The target is an HTH araC/xylS-type domain-containing protein.

Target sequence: MKIYIKYMVSRRCIMMVKSNLEEIGIKYSSVQLGEIETLEKISIEQQEQLRTILLKSGLELMDDKKAIQIEQIKTIIIELIHHYREELKVNFSDYLSKKLNNNYTYLANLFSEAEGITIEHFIIIHKIEKVKELILYDELNLAEISYKLHYSSAAHLSNQFKKVTGLTPTFYKNLKNKRRNNIENL

Starting minibinder sequence: MSEREYFRFKEDADIYFEKFNDDNKKEILSYYETQLAFLKRLADHGDKQAEKLYKELKEQYDEIKAS

This is the structural model for those sequences.
């Protein structure tokens, strides 16, 4: 039986969900981002136990097909940007279309209608969140970050960072570095 | 918007609220205006976490603007 879960977008969520299933006594064949496959159908009582424990962790059981498709799109994007180390060999629209077995134009229209932003805008937001992480980790300069995340230049990255955050990367780094330094002294 | 995303946005905003001064006030207000516009778009499409975060950031923004 396949069960779909909203907001389940990190590997830590996978481990937590596995622990929760074992605690309830639900046998499963797999847990992946956004989905559980159980070995057998679960009882109404087990479903309510699962719903309750997942809600405490900020996760929701899903039964709307369109809502499930939107979460699958988000999960794929977040995984590619934050967790996946391999470079895509095909363009993103073809990758998403094949992964979800659906036409990209349909998926893009569904996403923008439901979310109020485009898939492209959602990608940009998450790329900038990764840029913030790399700035604070402080091993790469802006040119190296731009290369790693496939920006055409450091100037292109800086312009997009300012559009998304309202701040330059340098301004962001300086404010966050002051906090980082205080933590290190404590 | 997930609970994790909510707290990440909130944590960034709290840092900027703590660190604003006369020299950086204009840039910090730019940050809030950009995030508030984005959060309002999400809230208008039914995102309850974005609506909650919008209200919290709006309070911080109004306080900075009035200072």
């Amino acid at each position: 039986m396949k069960i779909y879960i909203k907001y389940m977008v990190s590997r830590r969520c996978i481990m937590m969900v596995k622990s929760n299933l074992e605690e309830i006594g639900i046998k499963y064949s797999s847990v992946q981002l956004g989905e559980i496959e159980t070995l057998e159908k679960i009882s109404i009582e087990q479903q309510e136990q699962l719903r309750t424990i997942l809600l405490k962790s900020g996760l929701e059981l899903m039964d709307d097909k369109k809502a499930i498709q939107i979460e699958q799109i988000k999960t794929i994007i977040i995984e590619l940007i934050h967790h996946y180390r391999e470079e895509l060999k095909v363009n993103f629209s073809d990758y998403l279309s094949k992964k979800l077995n659906n036409n990209y134009t349909y998926l893009a229209n569904l996403f923008s209608e439901a979310e109020g932003i485009t898939i492209e805008h959602f990608i940009i937001i998450h790329k900038i969140e990764k840029v913030k992480e790399l700035i604070l980790y402080d091993e790469l300069n802006l040119a190296e970050i731009s290369y790693k995340l496939h920006y055409s230049s450091a100037a292109h990255l800086s312009n997009q960072f300012k559009k998304v955050t309202g701040l330059t990367p340098t301004f962001y780094k300086n404010l966050k570095n002051k906090r980082r330094n205080n933590i290190e002294n404590l | 918007m997930s609970e994790r995303e909510y707290f990440r946005f909130k944590e960034d905003a709290d840092i900027y609220f703590e660190k604003f001064n006369d020299d950086n006030k204009k840039e910090i207000l730019s940050y809030y205006e950009t995030q508030l516009a984005f959060l309002k778009r999400l809230a208008d499409h039914g995102d309850k976490q974005a609506e909650k975060l919008y209200k919290e950031l709006k309070e911080q923004y109004d306080e900075i603007k009035a200072s």

Structures and outcomes here are computed, not measured, so every verdict on binding is a prediction from a modeled interface.

## Trial 1: Position 8

In the starting design, the first baseline, Arg8 on the binder's first helix forms a salt bridge with target Glu129. What follows from changing arginine 8 to serine?

Prediction: The edit is predicted to be advantageous and enters the baseline. Ser8 hydrogen-bonds to the same glutamate, which suggests that a short polar side chain can satisfy it without the cost of ordering a long, flexible one.

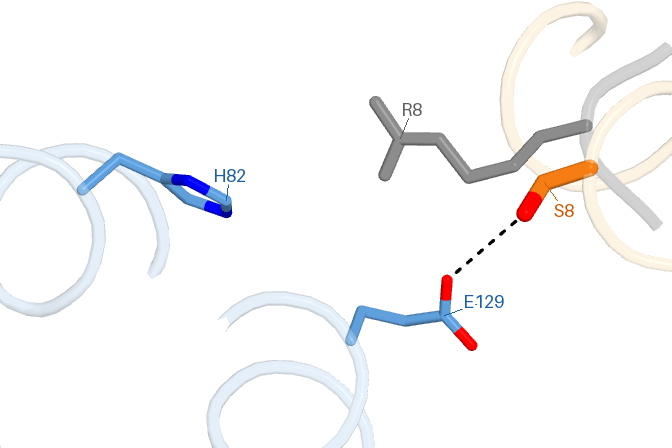
Arginine 8 to serine near target His82 and Glu129, with the old side chain gray, the new one orange and target residues blue. The close-ups each come from a single predicted structure, whose polar contacts are dashed; the discussion ignores those that don't recur across predictions.

## Trial 2: Position 5

Glu5, on the binder's first helix, rests against target His126 and hydrogen-bonds to it. How does glutamate 5 to alanine fare?

Prediction: It is predicted to be strongly advantageous and is carried forward. Ala5 only grazes target Ile125, but binder Ser2 now hydrogen-bonds to target His126, binder Arg4 meets target His82, and binder Asp12 hydrogen-bonds to target Tyr172. Removing the glutamate may let the whole helix settle more favorably.

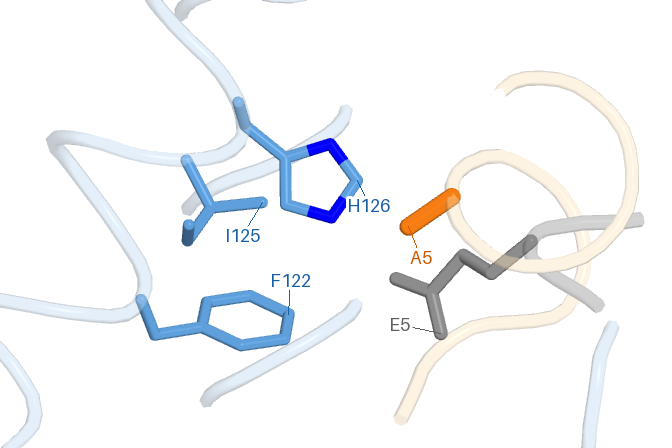
Glutamate 5 to alanine, with target Phe122, Ile125 and His126.

## Trial 3: Position 12

Binder Asp12, further along that helix, forms salt bridges with target Lys132 and Lys176, and both touches and hydrogen-bonds to target Tyr172. What does aspartate 12 to histidine do?

Prediction: This edit is predicted to be severely damaging, so Asp12 stays. The binder can no longer be placed with confidence, leaving no new contacts to interpret. A bulkier, mostly neutral ring probably cannot replace a carboxylate between lysines.

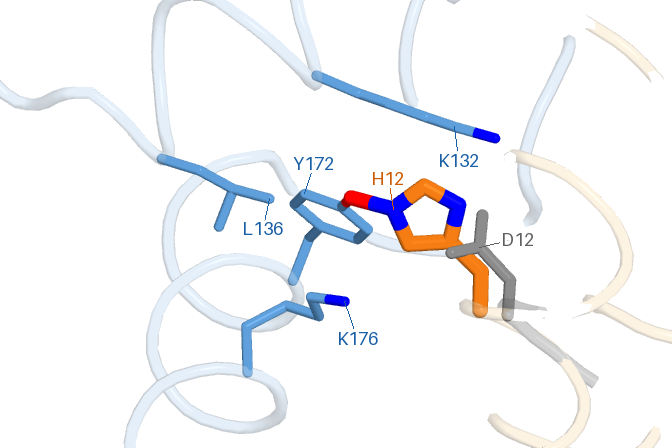
Aspartate 12 to histidine, with target Lys132, Leu136, Tyr172 and Lys176.

## Trial 4: Position 41

On the binder's second helix, Arg41 hydrogen-bonds to the backbone of target Gly116 and leans on target Ile117. What is the effect of arginine 41 to methionine?

Prediction: The edit is predicted to be tolerated, and the baseline is unchanged. Met41 brushes target Gly116, Ile117 and His121. Binder Arg4 gains a hydrogen bond to target His82, perhaps offsetting the lost backbone bond and the reduced packing of binder Lys19 and Leu42.

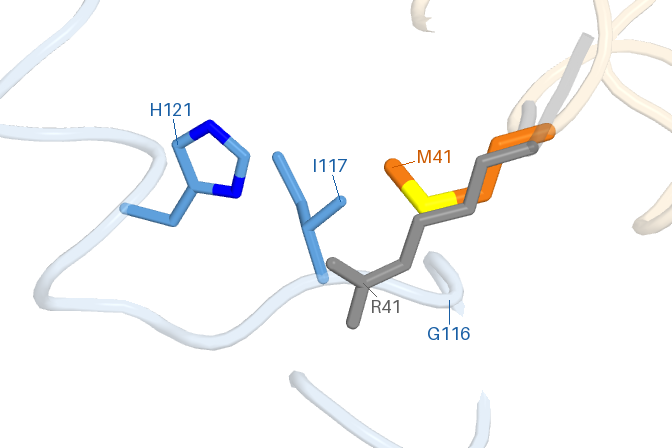
Arginine 41 to methionine, with target Gly116, Ile117 and His121.

## Trial 5: Position 16

Tyr16, on the binder's first helix, nestles against target Leu167, Tyr172 and Leu175. How does tyrosine 16 to phenylalanine compare with the baseline?

Prediction: Removing the hydroxyl is predicted to be highly advantageous, and Phe16 joins the baseline. The ring keeps its partners and adds target Lys176; this largely hydrophobic patch likely prefers a nonpolar ring. Farther away, binder Met1 gains contacts with target Lys74, Glu115 and Phe122, while binder Arg41 and Leu42 come off target Ile117.

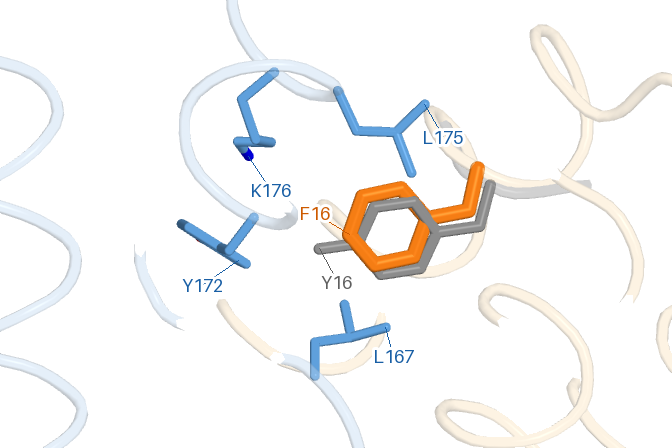
Tyrosine 16 to phenylalanine, with target Leu167, Tyr172, Leu175 and Lys176.

## Trial 6: Position 19

Binder Lys19, late in the first helix, hydrogen-bonds to the backbone of target Leu175 and lies against that residue and target Lys178. What comes of lysine 19 to glutamine?

Prediction: Glutamine is predicted to be tolerated but is not adopted. It contacts target Arg179 instead, while binder Asn24 picks up target Leu175, plausibly an even exchange.

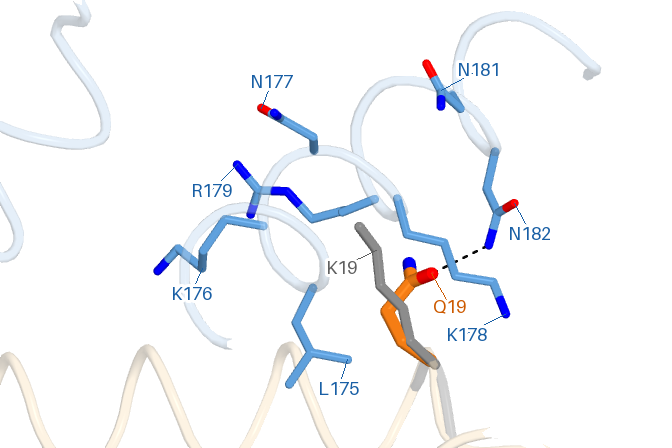
Lysine 19 to glutamine, with target residues including Leu175, Lys178 and Arg179.

## Trial 7: Position 38

Phe38, on the binder's second helix, sits against target Ile117, His121 and Ile125. What happens on changing phenylalanine 38 to glutamate?

Prediction: Despite the very different chemistry, the edit is predicted to be tolerated. Glu38 stays against target His121 and adds a hydrogen bond to it, which may compensate for leaving the isoleucines. The baseline keeps Phe38.

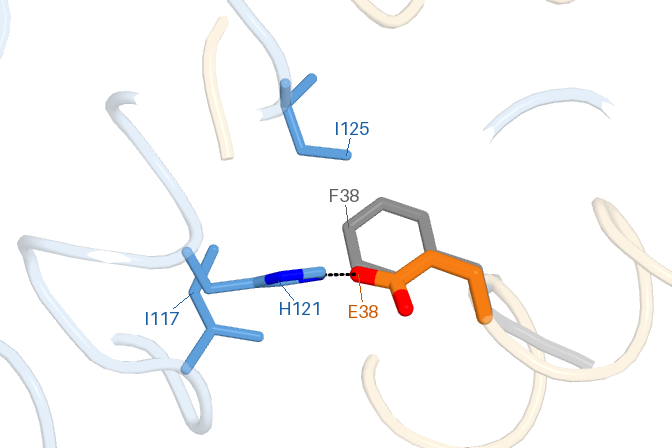
Phenylalanine 38 to glutamate, with target Ile117, His121 and Ile125.

## Trial 8: Position 5

Binder Ala5 makes only glancing contact with target Ile125 and His126. How does the design respond to alanine 5 to isoleucine?

Prediction: The larger residue is predicted to be tolerated, and Ala5 remains. Ile5 fits against target Ile125, His126 and Glu129, while binder Lys19 loses target Lys178. Since there is room for isoleucine, the earlier glutamate's drawback is more likely its charge, near target Glu129, than its size.

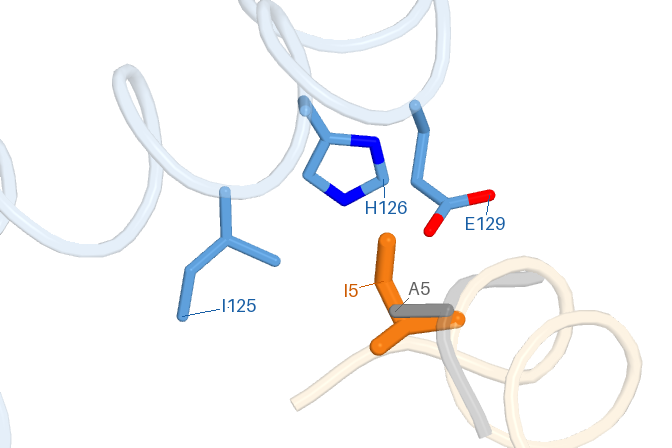
Alanine 5 to isoleucine, with target Ile125, His126 and Glu129.

## Trial 9: Position 45

His45, on the binder's second helix, hydrogen-bonds to the target backbone at Glu113 and Gly116, and touches target Glu115 and Gly116. What does histidine 45 to isoleucine bring?

Prediction: The swap is predicted to be neutral and is left out. Ile45 retains only the contact with target Glu115, and binder Lys19 loses target Lys178. The histidine's hydrogen bonds apparently add little.

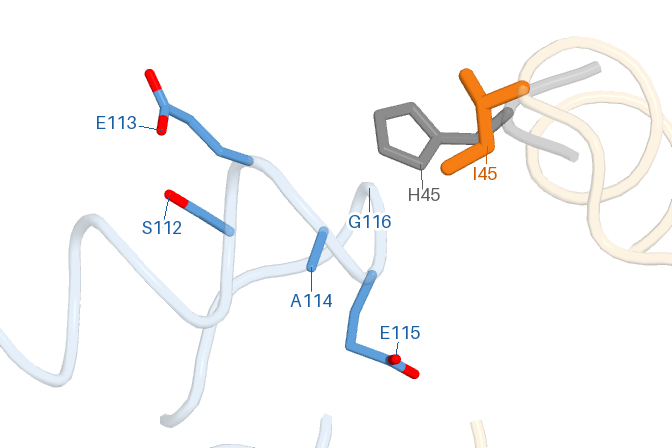
Histidine 45 to isoleucine, with target Ser112 through Gly116.

## Trial 10: Position 1

At the binder's N-terminus, Met1 hydrogen-bonds through its backbone to target Lys74 and Glu115, and rests on target Phe122 and Ile125. How does methionine 1 to leucine turn out?

Prediction: Leucine is predicted to be tolerated, with Met1 staying in the baseline. All these contacts persist, presumably because the hydrogen bonds need only the backbone and leucine offers a similar hydrophobic surface.

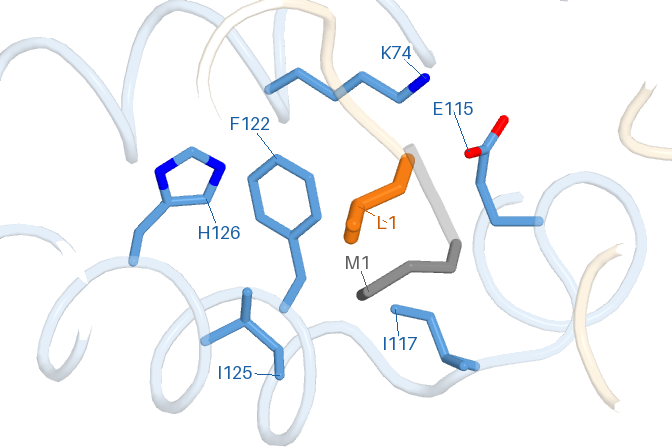
Methionine 1 to leucine, with target residues including Lys74, Glu115, Phe122 and Ile125.

## Trial 11: Position 45

Binder His45 lies against target Glu115 and Gly116, bonding to the target backbone at Glu113 and Gly116. What is the result of histidine 45 to tyrosine?

Prediction: The edit is predicted to be neutral, so His45 stays. Tyr45 keeps the hydrogen bond to target Glu113 and contacts target Glu113, Glu115 and Gly116, while binder Lys19 again loses target Lys178. A larger ring seems to earn nothing extra here.

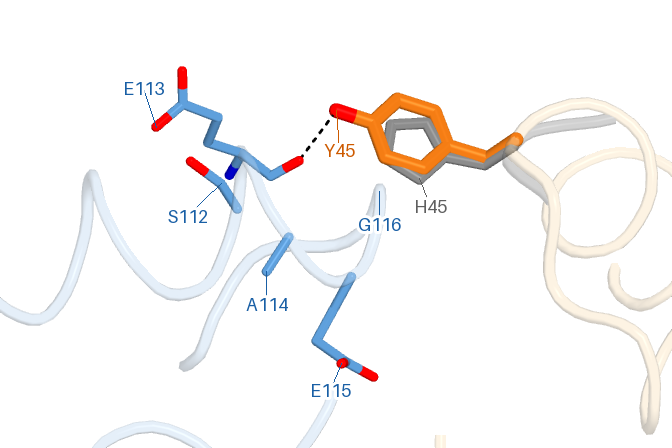
Histidine 45 to tyrosine, with target Ser112 through Gly116.

## Trial 12: Position 4

Arg4, early in the binder's first helix, lies along target His82 and His126. What follows from arginine 4 to tyrosine?

Prediction: Tyrosine is predicted to be tolerated and is not carried forward. It touches both histidines, hydrogen-bonds to target His82 and reaches target Glu129, though binder Lys19 loses target Lys178. The ring probably stands in for arginine's bulk, so positive charge appears unnecessary.

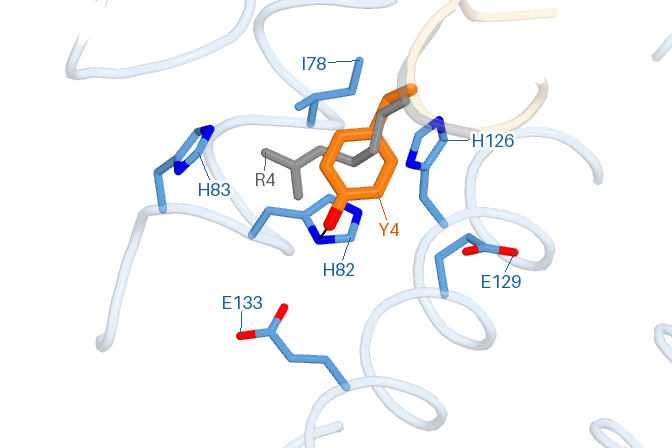
Arginine 4 to tyrosine, with target residues including His82, His126 and Glu129.

## Trial 13: Position 2

Ser2, in the binder's opening loop, touches target Phe122 and hydrogen-bonds to target His126. How does serine 2 to aspartate fare?

Prediction: It is predicted to be tolerated, leaving the baseline as it is. Asp2 preserves both interactions. Binder Met1 lets go of target Lys74, Glu115 and Phe122, which suggests those terminal contacts are dispensable.

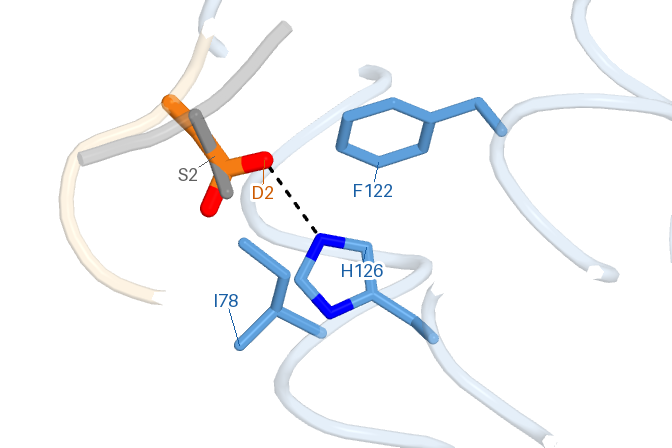
Serine 2 to aspartate, with the old binder overlaid on the new pose beside target Ile78, Phe122 and His126.

## Trial 14: Position 4

Binder Arg4 contacts target His82 and His126 in the baseline. What does arginine 4 to alanine do?

Prediction: This edit is predicted to be damaging, and Arg4 is retained. Ala4 has no lasting hold on the target, and binder Met1 loses target Lys74, Glu115 and Phe122. New contacts from binder Phe9 and Thr34, and a salt bridge from binder Glu11 to target Lys176, do not compensate. Because the same Met1 losses are tolerated in trial 13, missing bulk against the histidines is the likelier cause.

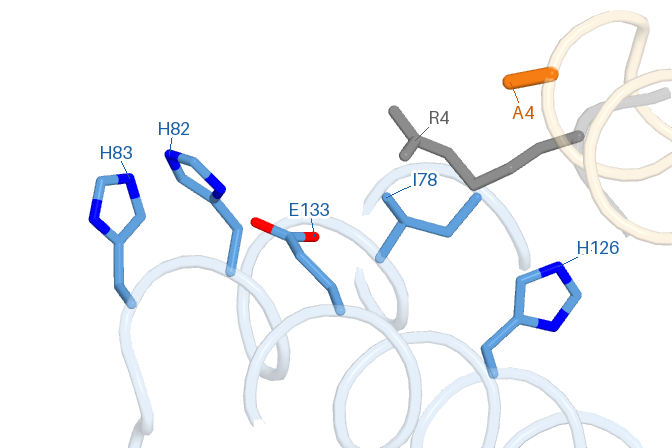
Arginine 4 to alanine, with target residues including His82, His83 and His126.

## Trial 15: Position 45

Binder His45 meets target Glu113, Glu115 and Gly116 through packing and hydrogen bonds to the backbone. What comes of histidine 45 to leucine?

Prediction: Leucine is predicted to be tolerated but is not kept. It touches only target Gly116, and binder Lys19 loses target Lys178. As with isoleucine and tyrosine, the position seems permissive.

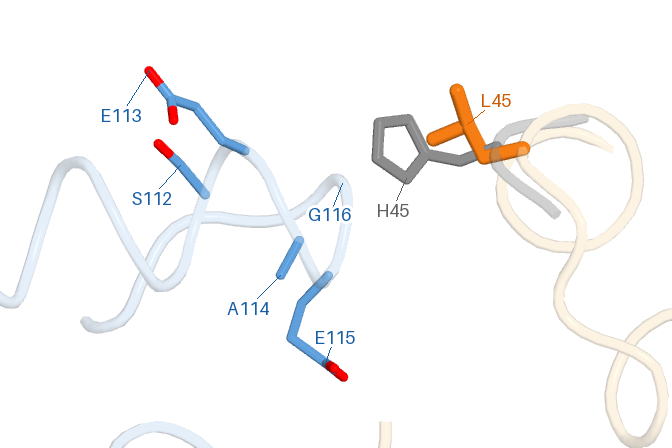
Histidine 45 to leucine, with target Ser112 through Gly116.

## What the target wants

The best design combines arginine 8 to serine, glutamate 5 to alanine and tyrosine 16 to phenylalanine. It ranks far above the start, and its interface is predicted with confidence.

Final sequence: MSERAYFSFKEDADIFFEKFNDDNKKEILSYYETQLAFLKRLADHGDKQAEKLYKELKEQYDEIKAS

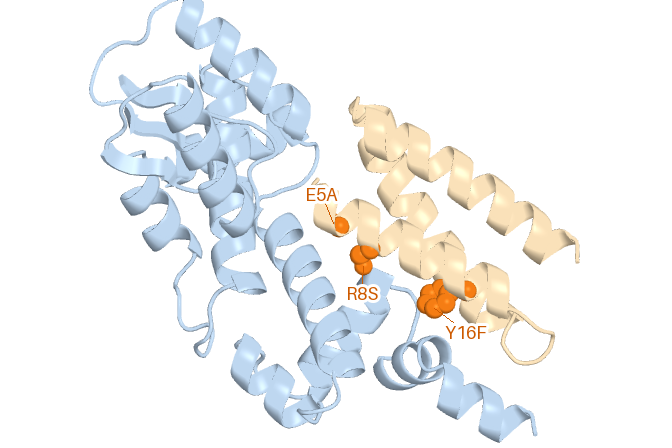
The final complex, with the target pale blue, the binder pale orange and side chains that differ from the start as orange spheres.

The predictions place the clearest demands on the binder's first helix. They favor aspartate at position 12 between target Lys132 and Lys176, and phenylalanine at 16 against target Leu167, Tyr172 and Leu175. They also favor a small polar serine at 8 facing target Glu129, a nonpolar alanine or isoleucine at 5, and a large arginine or tyrosine at 4 against target His82 and His126.

Binder positions 1, 2, 19, 38, 41 and 45 touch the target but accept the replacements tried, each on its own. The choices that the predictions argue against are histidine at 12, glutamate at 5, tyrosine at 16 and, less strongly, arginine at 8 and alanine at 4.